# Reading a Nanobody Interface, Mutation by Mutation

The target is N-acetylglutamate synthase from Gordonibacter sp., or possibly one domain of it.

Target sequence: MDARTSFRYRQRGTVVWAEYDGGDIVQGHLLGTVDARGGLRFHYHHLNAQGEMRAGVCESTPCLLPDGRLRMEESWQWLTDDCSAGHSVIEEA

Starting nanobody, numbered sequentially along its chain: QLQLVESGGGLVQAGGSMRLSCAASRNIFMYAVGWHRQAPGKQRELVAKIFMAQIFYADSVKGRFTISRDNTKNTVYLQMNSLKVEDTAVYYCAAENGPKPPDYWGQGTQVTVSS

In silico complex, binder last:
């Protein structure tokens, strides 16, 4: 997740979906579920600036740090390319 | 895109209470929504923030201020009790879309605490 990427979330009950773009992403979409603590489990796909279609799955866990900054902990796996997986942490600056 | 409008500010005597409201133009469940304040000559500071079930308070207001959210009204509240002259400031509502600086800010509402 790039800080330059903008997400436009919508929600109906526990179902969440969004469009996104920005940074290297031309257009993206996600669909998934959210739990009561704000944890997300979703599938996503997008087109990047190089014309490549990427798709994957992600679990995202948010928390507020002791100083009020937002932190997102993500576990992700690509369903395209080499099907690589990873873990990332994104914190508010 | 997302609009935030604060209300509820005004003049209040020290020791008094006041409730601020931040009305959003659409659902804000997926946003972290915070109250910030800026006193004359001071830098703007985060006072309280709410994200889902998680809440943060600055040390200076802990125990006196309560942030809450009503998702059916797309509104975030700041209940301010035991107000001090030092709480005098313009209070701003802000929303964050992800772990980055807030993208959306309200116009601000003045809170003046007189002794």
């Amino acid at each position: 997740m790039d800080a330059r990427t903008s997400f436009r979330y919508r929600q109906r009950g526990t179902v969440v979906w969004a469009e996104y773009d920005g940074g290297d992403i031309v257009q993206g979409h996600l669909l998934g579920t959210v739990d009561a603590r704000g944890g997300l489990r979703f599938h996503y796909h997008h087109l990047n600036a190089q014309g490549e279609m990427r798709a994957g799955v992600c679990e995202s866990t948010p928390c507020l740090l002791p100083d009020g900054r937002l932190r997102m902990e993500e576990s992700w796996q690509w369903l395209t390319d080499d099907c690589s997986a990873g873990h990332s942490v994104i914190e508010e600056a | 895109q997302l609009q935030l409008v604060e209300s509820g500010g005004g003049l209040v005597q020290a020791g008094g209470s006041m409730r601020l409201s931040c009305a959003a133009s659409r659902n804000i469940f997926m946003y972290a929504v915070g109250w910030h304040r800026q006193a004359p000559g001071k830098q703007r500071e985060l006072v309280a923030k709410i994200f889902m079930a998680q809440i943060f308070y600055a040390d200076s207001v802990k125990g006196r201020f309560t942030i809450s959210r009503d998702n059916t009204k797309n509104t975030v509240y700041l209940q301010m009790n035991s107000l001090k002259v030092e709480d005098t400031a313009v209070y701003y509502c802000a929303a964050e879309n992800g772990p980055k600086p807030p993208d959306y800010w309200g116009q601000g509402t003045q809170v003046t605490v007189s002794s």

Every structure and every effect on binding described here comes from computation, not from experiment.

## 1. F56→N and P99→V

The starting nanobody is our first baseline. Its F56, in the CDR2 loop, rests on target P66, D67 and G68, while its P99, in CDR3, meets target L70, M72, I90, E91 and E92. What follows from F56→N with P99→V?

Prediction: The variant ranks lower, and the baseline stays. No reliable pose emerges, so lost packing is only a guess at the cause.

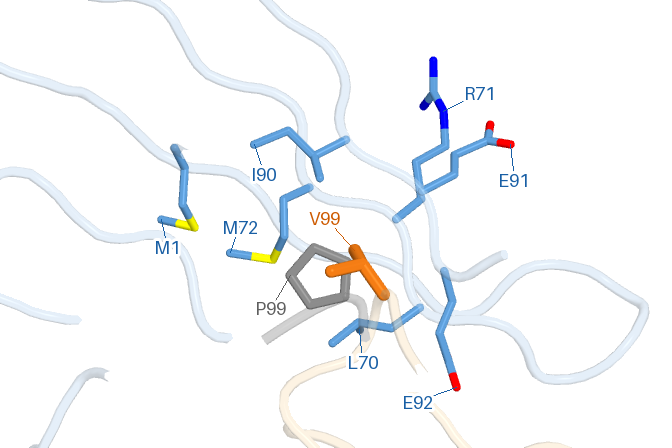
P99→V, overlaid on the baseline's pose near target L70, M72 and I90, with the old side chain gray, the new one orange and target residues blue. Here and below, any dashes link polar atoms that lie close in one sampled model; a bond that most other predictions lack is treated as absent in the text.

## 2. Q54→L and G98→L

Binder Q54 hydrogen-bonds to the backbone of target P62 and L64 and leans on C63 and L64. Binder G98 only grazes target L70. How do two leucines fare here?

Prediction: Computed binding goes up, and both mutations enter the baseline. L54 trades the hydrogen bonds for packing against target P62, C63 and L64, while binder F51 loses target L64. L98 still hardly reaches target L70. Leucine may suit the largely nonpolar patch at position 54, but neither mutation is tested alone.

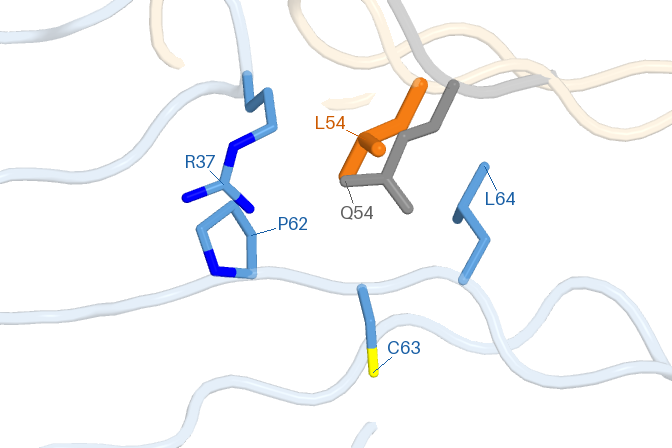
Q54→L beside target R37, P62, C63 and L64.

## 3. M52→F and P99→R

Binder M52 touches target V34 and G38, and binder P99 now touches target I90. What happens with a ring at the first position and a positive charge at the second?

Prediction: This variant far outperforms the baseline in silico and replaces it. F52 spreads across target V34, A36, R37 and G38, while R99 lies against target M72 and forms a salt bridge with E74. Binder L54 gains target R37, and binder L98 gains target I90 and E91. Broader packing and charge pairing could both contribute.

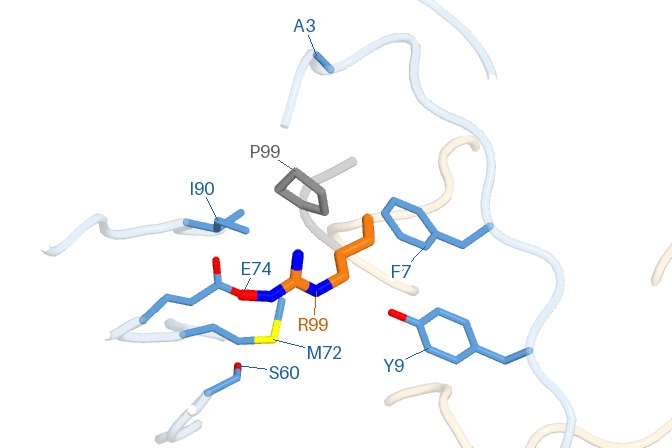
P99→R among target F7, M72, E74 and I90.

## 4. M30→N and F52→W

Binder M30, in CDR1, contacts target Y9 and L40, and binder F52 covers target V34 and the A36–G38 stretch. How does a polar residue at 30 combine with a larger ring at 52?

Prediction: The pair is expected to destabilize the complex and is dropped. W52 keeps the same partners, but N30 merely brushes target Y9 and Q11. Lost methionine packing is a plausible cause, though tryptophan's bulk may also matter.

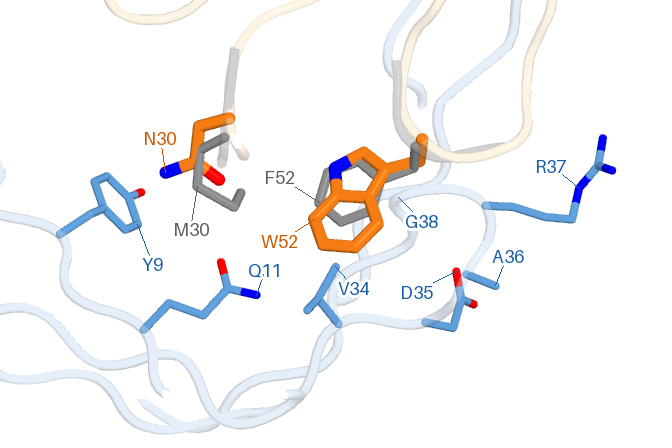
F52→W and M30→N with target Y9, Q11 and V34 through G38.

## 5. A32→G and F56→E

Binder A32, in CDR1, makes slight contact with target L70, and binder F56 sits on the target's P66–G68 loop. What if one loses its methyl group and the other becomes acidic?

Prediction: Computed binding goes down, so the baseline holds. E56 leaves the loop for target L64, and binder framework residue L46 loses target G68. Binder D103 also comes near the like-charged target E92. Lost loop packing or repulsion could be responsible, as could glycine's flexibility.

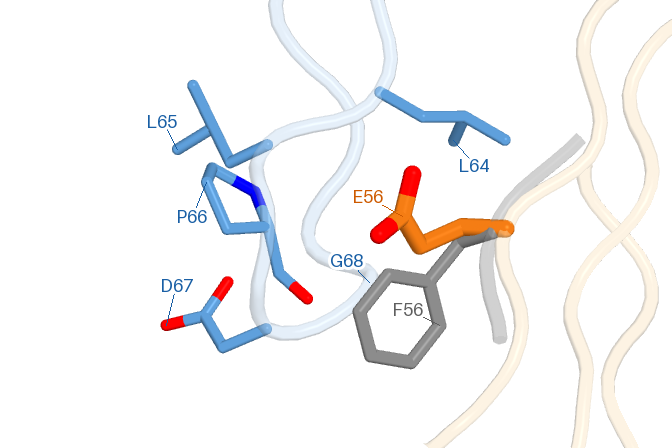
F56→E alongside target L64 through G68.

## 6. F29→T and A53→E

In CDR1, binder F29 lies against target Q11 and V34. Binder A53 touches target R37 and shares a backbone hydrogen bond with A36. Where do threonine and glutamate leave the design?

Prediction: It ranks about level with the baseline, which is retained. T29 keeps only target Q11, and E53 shifts its packing to target A36. The backbone bond survives, probably because it needs no particular side chain.

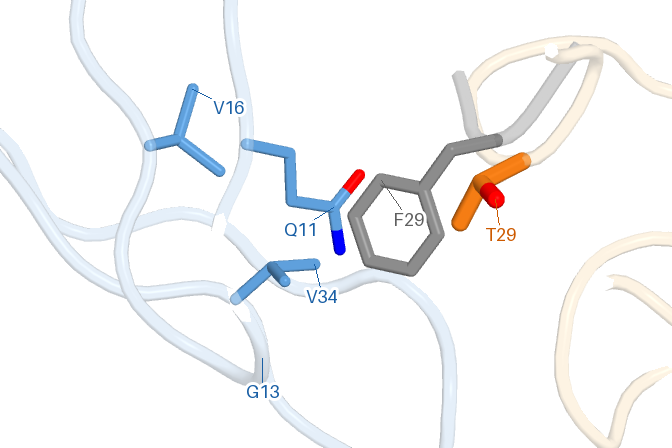
F29→T near target Q11, V16 and V34.

## 7. F52→Q and L98→V

Binder F52 covers target V34 and A36–G38, and binder L98 now reaches target L70, M72, I90, E91 and E92. What comes of an amide at 52 and a shorter side chain at 98?

Prediction: The variant ranks far lower and is discarded. Q52 holds only target G38, V98 gives up target M72 and E91, and binder L54 loses target R37. Thinner packing at two patches likely explains the drop, though their shares cannot be separated here.

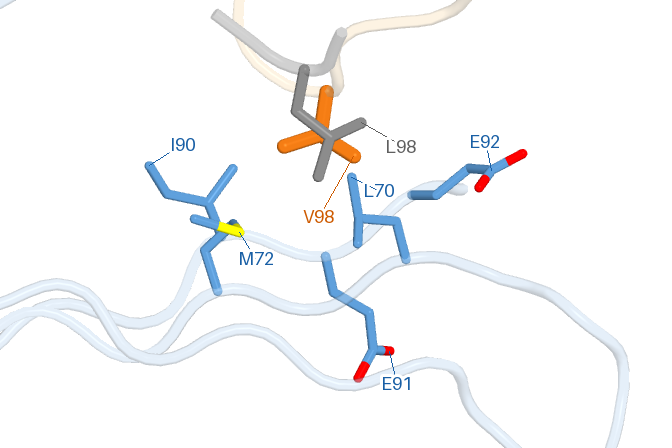
L98→V against target L70, M72, I90, E91 and E92.

## 8. F29→H

Binder F29 again starts against target Q11 and V34. What does a smaller, polar ring do?

Prediction: Computed binding is essentially unchanged, and F29 stays. H29 loses target V34 but both touches and hydrogen-bonds to Q11, perhaps an even exchange.

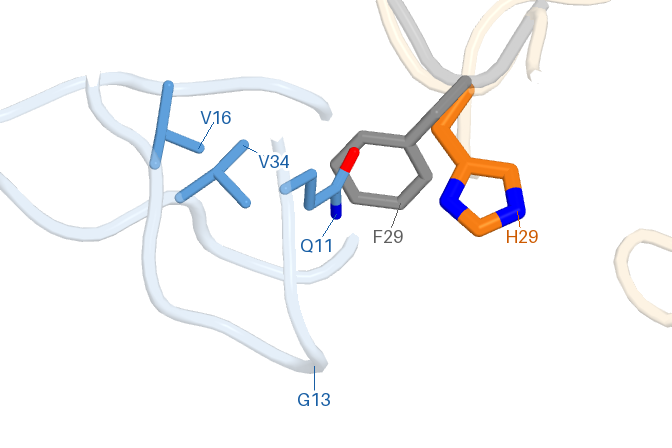
F29→H beside target Q11, V16 and V34.

## 9. F56→R and K100→T

Binder F56 rests on target P66–G68. In CDR3, binder K100 lies against target F7 and hydrogen-bonds to its backbone. How does moving a positive charge from 100 to 56 play out?

Prediction: The ranking scarcely moves, and neither mutation is kept. R56 hydrogen-bonds to the backbone of target L64 and L65 and touches L64 and P66. T100 retains the bond to target F7 without the packing. Arginine's bonds may make up for the ring, or the two mutations may offset each other.

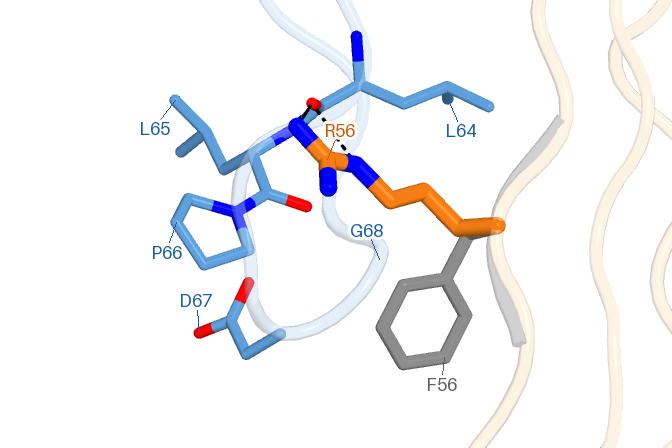
F56→R next to target L64 through G68.

## 10. F52→Q

Binder F52 spans target V34, A36, R37 and G38. What does glutamine do there when binder L98 is left intact?

Prediction: The variant underperforms in silico by a wide margin, and F52 remains. Q52 contacts only target G38, binder A53 loses its backbone bond to target A36, and binder F56 loses target P66. This mutation alone suffices for a large drop, suggesting that the ring also helps seat the rest of CDR2.

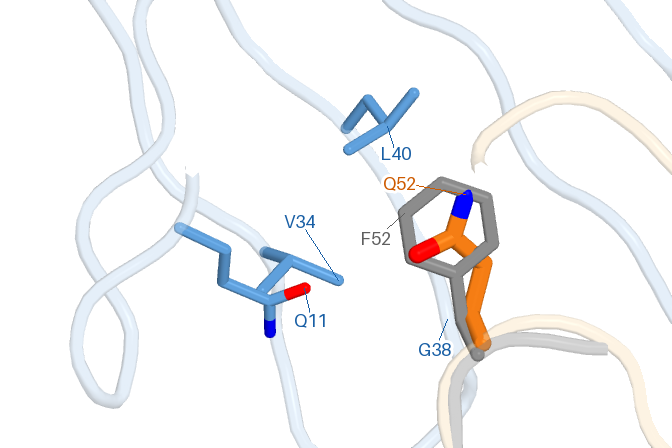
F52→Q near target V34, G38 and L40, with the baseline overlaid on the variant's pose.

## 11. K100→A

Binder K100 meets target F7 through both packing and a hydrogen bond to its backbone. What if it is trimmed to alanine?

Prediction: The mutation is predicted to stabilize the complex and joins the baseline. A100 still touches target F7, without the bond. Binder R99 gains target F42, while binder M30 and F51 lose target L40 and L70, respectively. These contacts do not clearly explain the gain, though a small nonpolar group may sit more easily beside a ring.

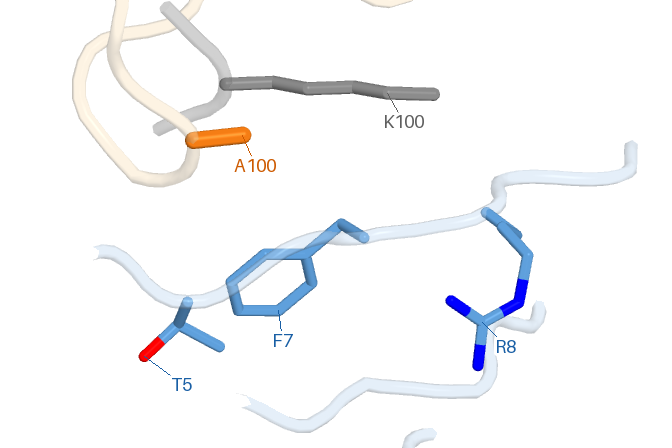
K100→A by target T5, F7 and R8.

## 12. E96→T and N97→D

In CDR3, binder E96 sits against target E92, and binder N97 just skims target Y9. What is the effect of shifting the negative charge one position along?

Prediction: The variant ranks higher and becomes the baseline. T96 touches target E92 without pairing two acids, and D97 both packs against and hydrogen-bonds to target Y9. Binder N27 also gains a bond to that tyrosine's backbone. Relieved repulsion and the new bonds are both credible reasons.

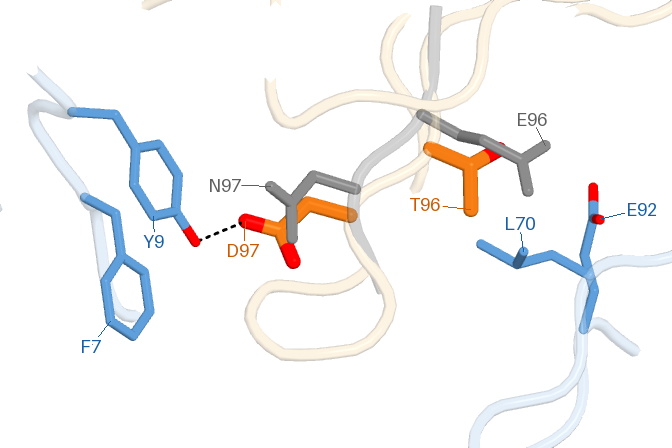
E96→T and N97→D with target F7, Y9, L70 and E92.

## 13. A53→T

Binder A53 pairs backbone to backbone with target A36 and touches R37. Does a branched side chain with a hydroxyl make a difference?

Prediction: The two designs perform alike in silico, so alanine stays. T53 adds a second hydrogen bond to the backbone of target A36 and moves its packing from R37 to A36. The extra bond may only repay the cost of taking the hydroxyl out of water.

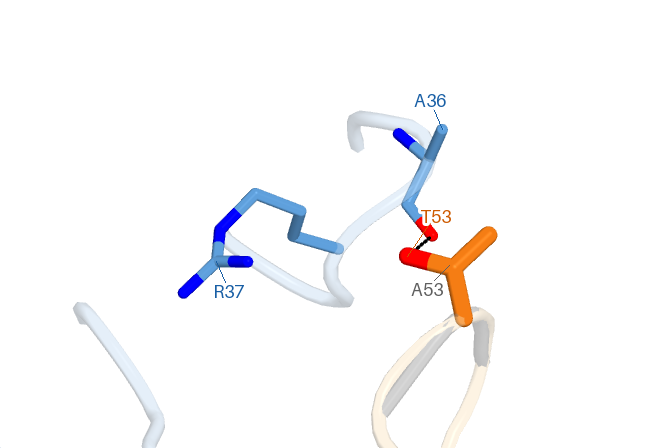
A53→T beside target A36 and R37.

## 14. K49→D and F51→T

In CDR2, binder K49 forms a salt bridge with target E92 and hydrogen-bonds to the G68 backbone. Binder F51 contacts target G38 and P62. What results from aspartate and threonine here?

Prediction: Computed binding falls sharply, and the baseline stands. The variant cannot be placed on the target with confidence, so its contacts are unknown. Reversing the charge near target E92 could turn attraction into repulsion, and removing the ring could cost packing.

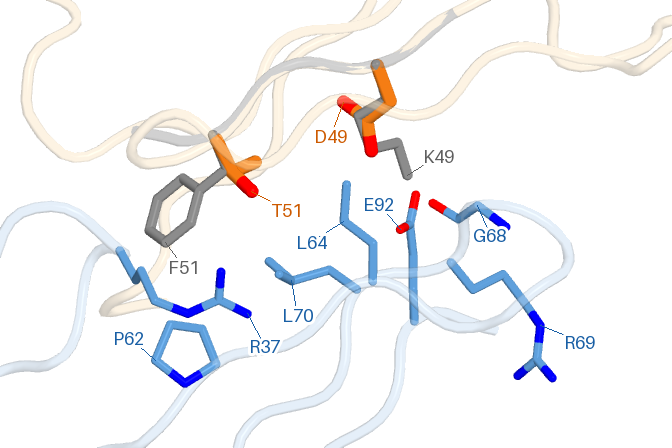
K49→D and F51→T, overlaid on the baseline's pose near target P62, G68 and E92.

## 15. Y104→D

Binder Y104, at the end of CDR3, rests against target R4 and hydrogen-bonds to it. How does an acid compare?

Prediction: Computed binding holds about steady, and tyrosine is retained. D104 forms a salt bridge with target R4, which may be worth roughly as much as the contacts it replaces.

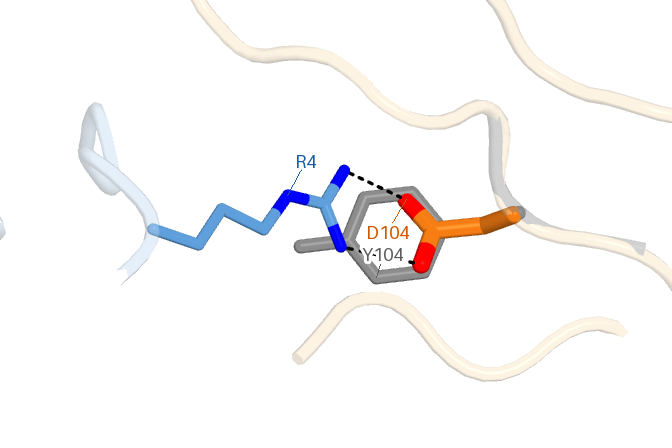
Y104→D next to target R4.

## 16. F52→G

Binder F52 still lies over target V34 and A36–G38. What happens with no side chain there?

Prediction: The mutation is expected to destabilize the complex greatly and is not kept. G52 makes only glancing contact with target A36 and R37. CDR1 contacts also shift, with binder N27 losing its bond to target Y9. Glycine presumably leaves bare the surface that the ring covers.

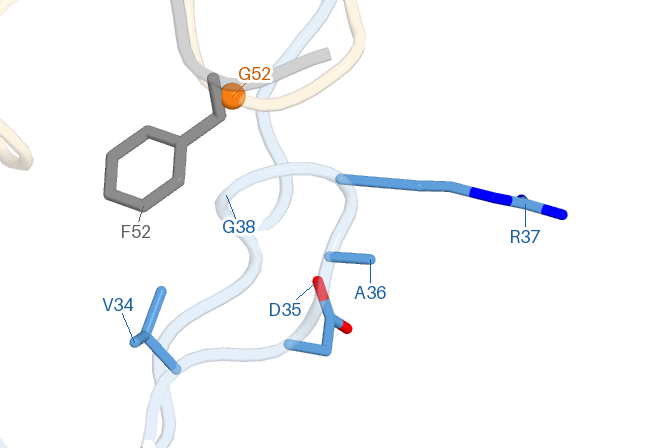
F52→G alongside target V34 through G38.

## 17. A53→T and F56→Y

Binder A53 bonds to target A36 and touches R37, while binder F56 now contacts target D67 and G68. What does a hydroxyl at each position bring?

Prediction: The variant ranks about the same, leaving the baseline in place. T53 again adds a bond to target A36, and Y56 keeps the same two partners. Since A53→T alone is neutral, tyrosine's hydroxyl probably matters little too.

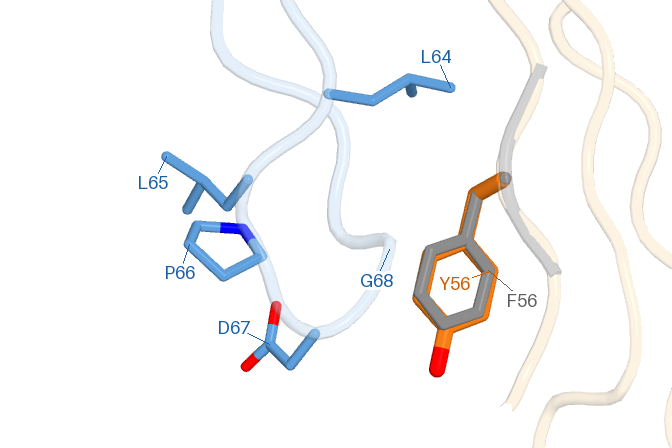
F56→Y near target P66, D67 and G68.

## 18. F51→Y and P102→K

Binder F51 touches target G38 and P62. In CDR3, binder P102 lies against target R4 and hydrogen-bonds to it through its own backbone. How do tyrosine and lysine fare?

Prediction: The pair underperforms in silico and is set aside. Y51 contacts target P62 and L70, while K102 loses target R4 and only brushes A3. Binder F52 and T96 lose target A36 and E92, respectively. Lysine may be unwelcome beside arginine, but either mutation could be responsible.

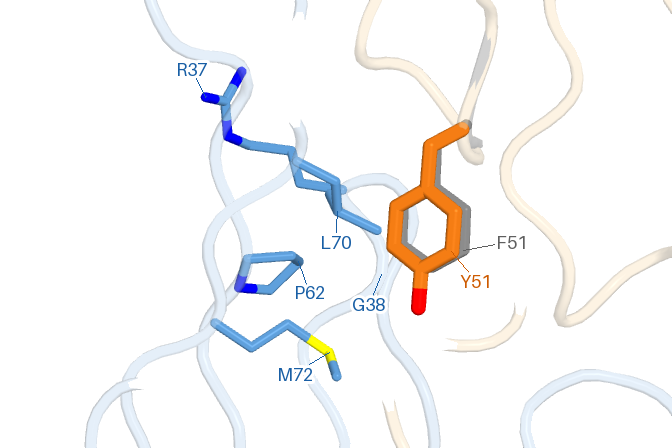
F51→Y among target G38, P62 and L70.

## The final design

The best design is variant 12, which carries M52→F, Q54→L, E96→T, N97→D, G98→L, P99→R and K100→A. Its computed binding is far above the starting nanobody's, and its interface is modelled with confidence.

Final sequence: QLQLVESGGGLVQAGGSMRLSCAASRNIFMYAVGWHRQAPGKQRELVAKIFFALIFYADSVKGRFTISRDNTKNTVYLQMNSLKVEDTAVYYCAATDLRAPPDYWGQGTQVTVSS

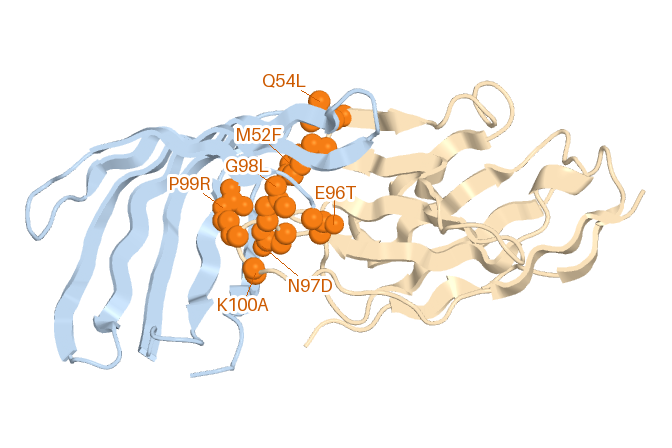
The whole final complex, with the target pale blue, the binder pale orange and side chains that differ from the start as orange spheres.

What does this target want from a binder? The predictions most clearly favor phenylalanine at binder position 52, covering target V34 and A36–G38. They also favor leucines at 54 and 98, against the target's P62–L64 strand and its L70, M72 and I90 patch, although that evidence comes from paired mutations.

The same caution applies to binder K49 opposite target E92, neutral T96 beside that acid, and D97 bonded to target Y9. It applies to binder R99 too, which ends up against target F7 and M72 and bonded to S60, without its earlier salt bridge. At binder position 100, alanine is favored over lysine in a direct comparison.

Binder positions 29, 53 and 104 tolerate the substitutions tried, and 56 appears to accept tyrosine or arginine. Above all, the predictions argue against glutamine or glycine at 52. Less directly, they argue against acids facing target E92 or the P66–G68 loop, and against giving up binder M30, F51 or P102.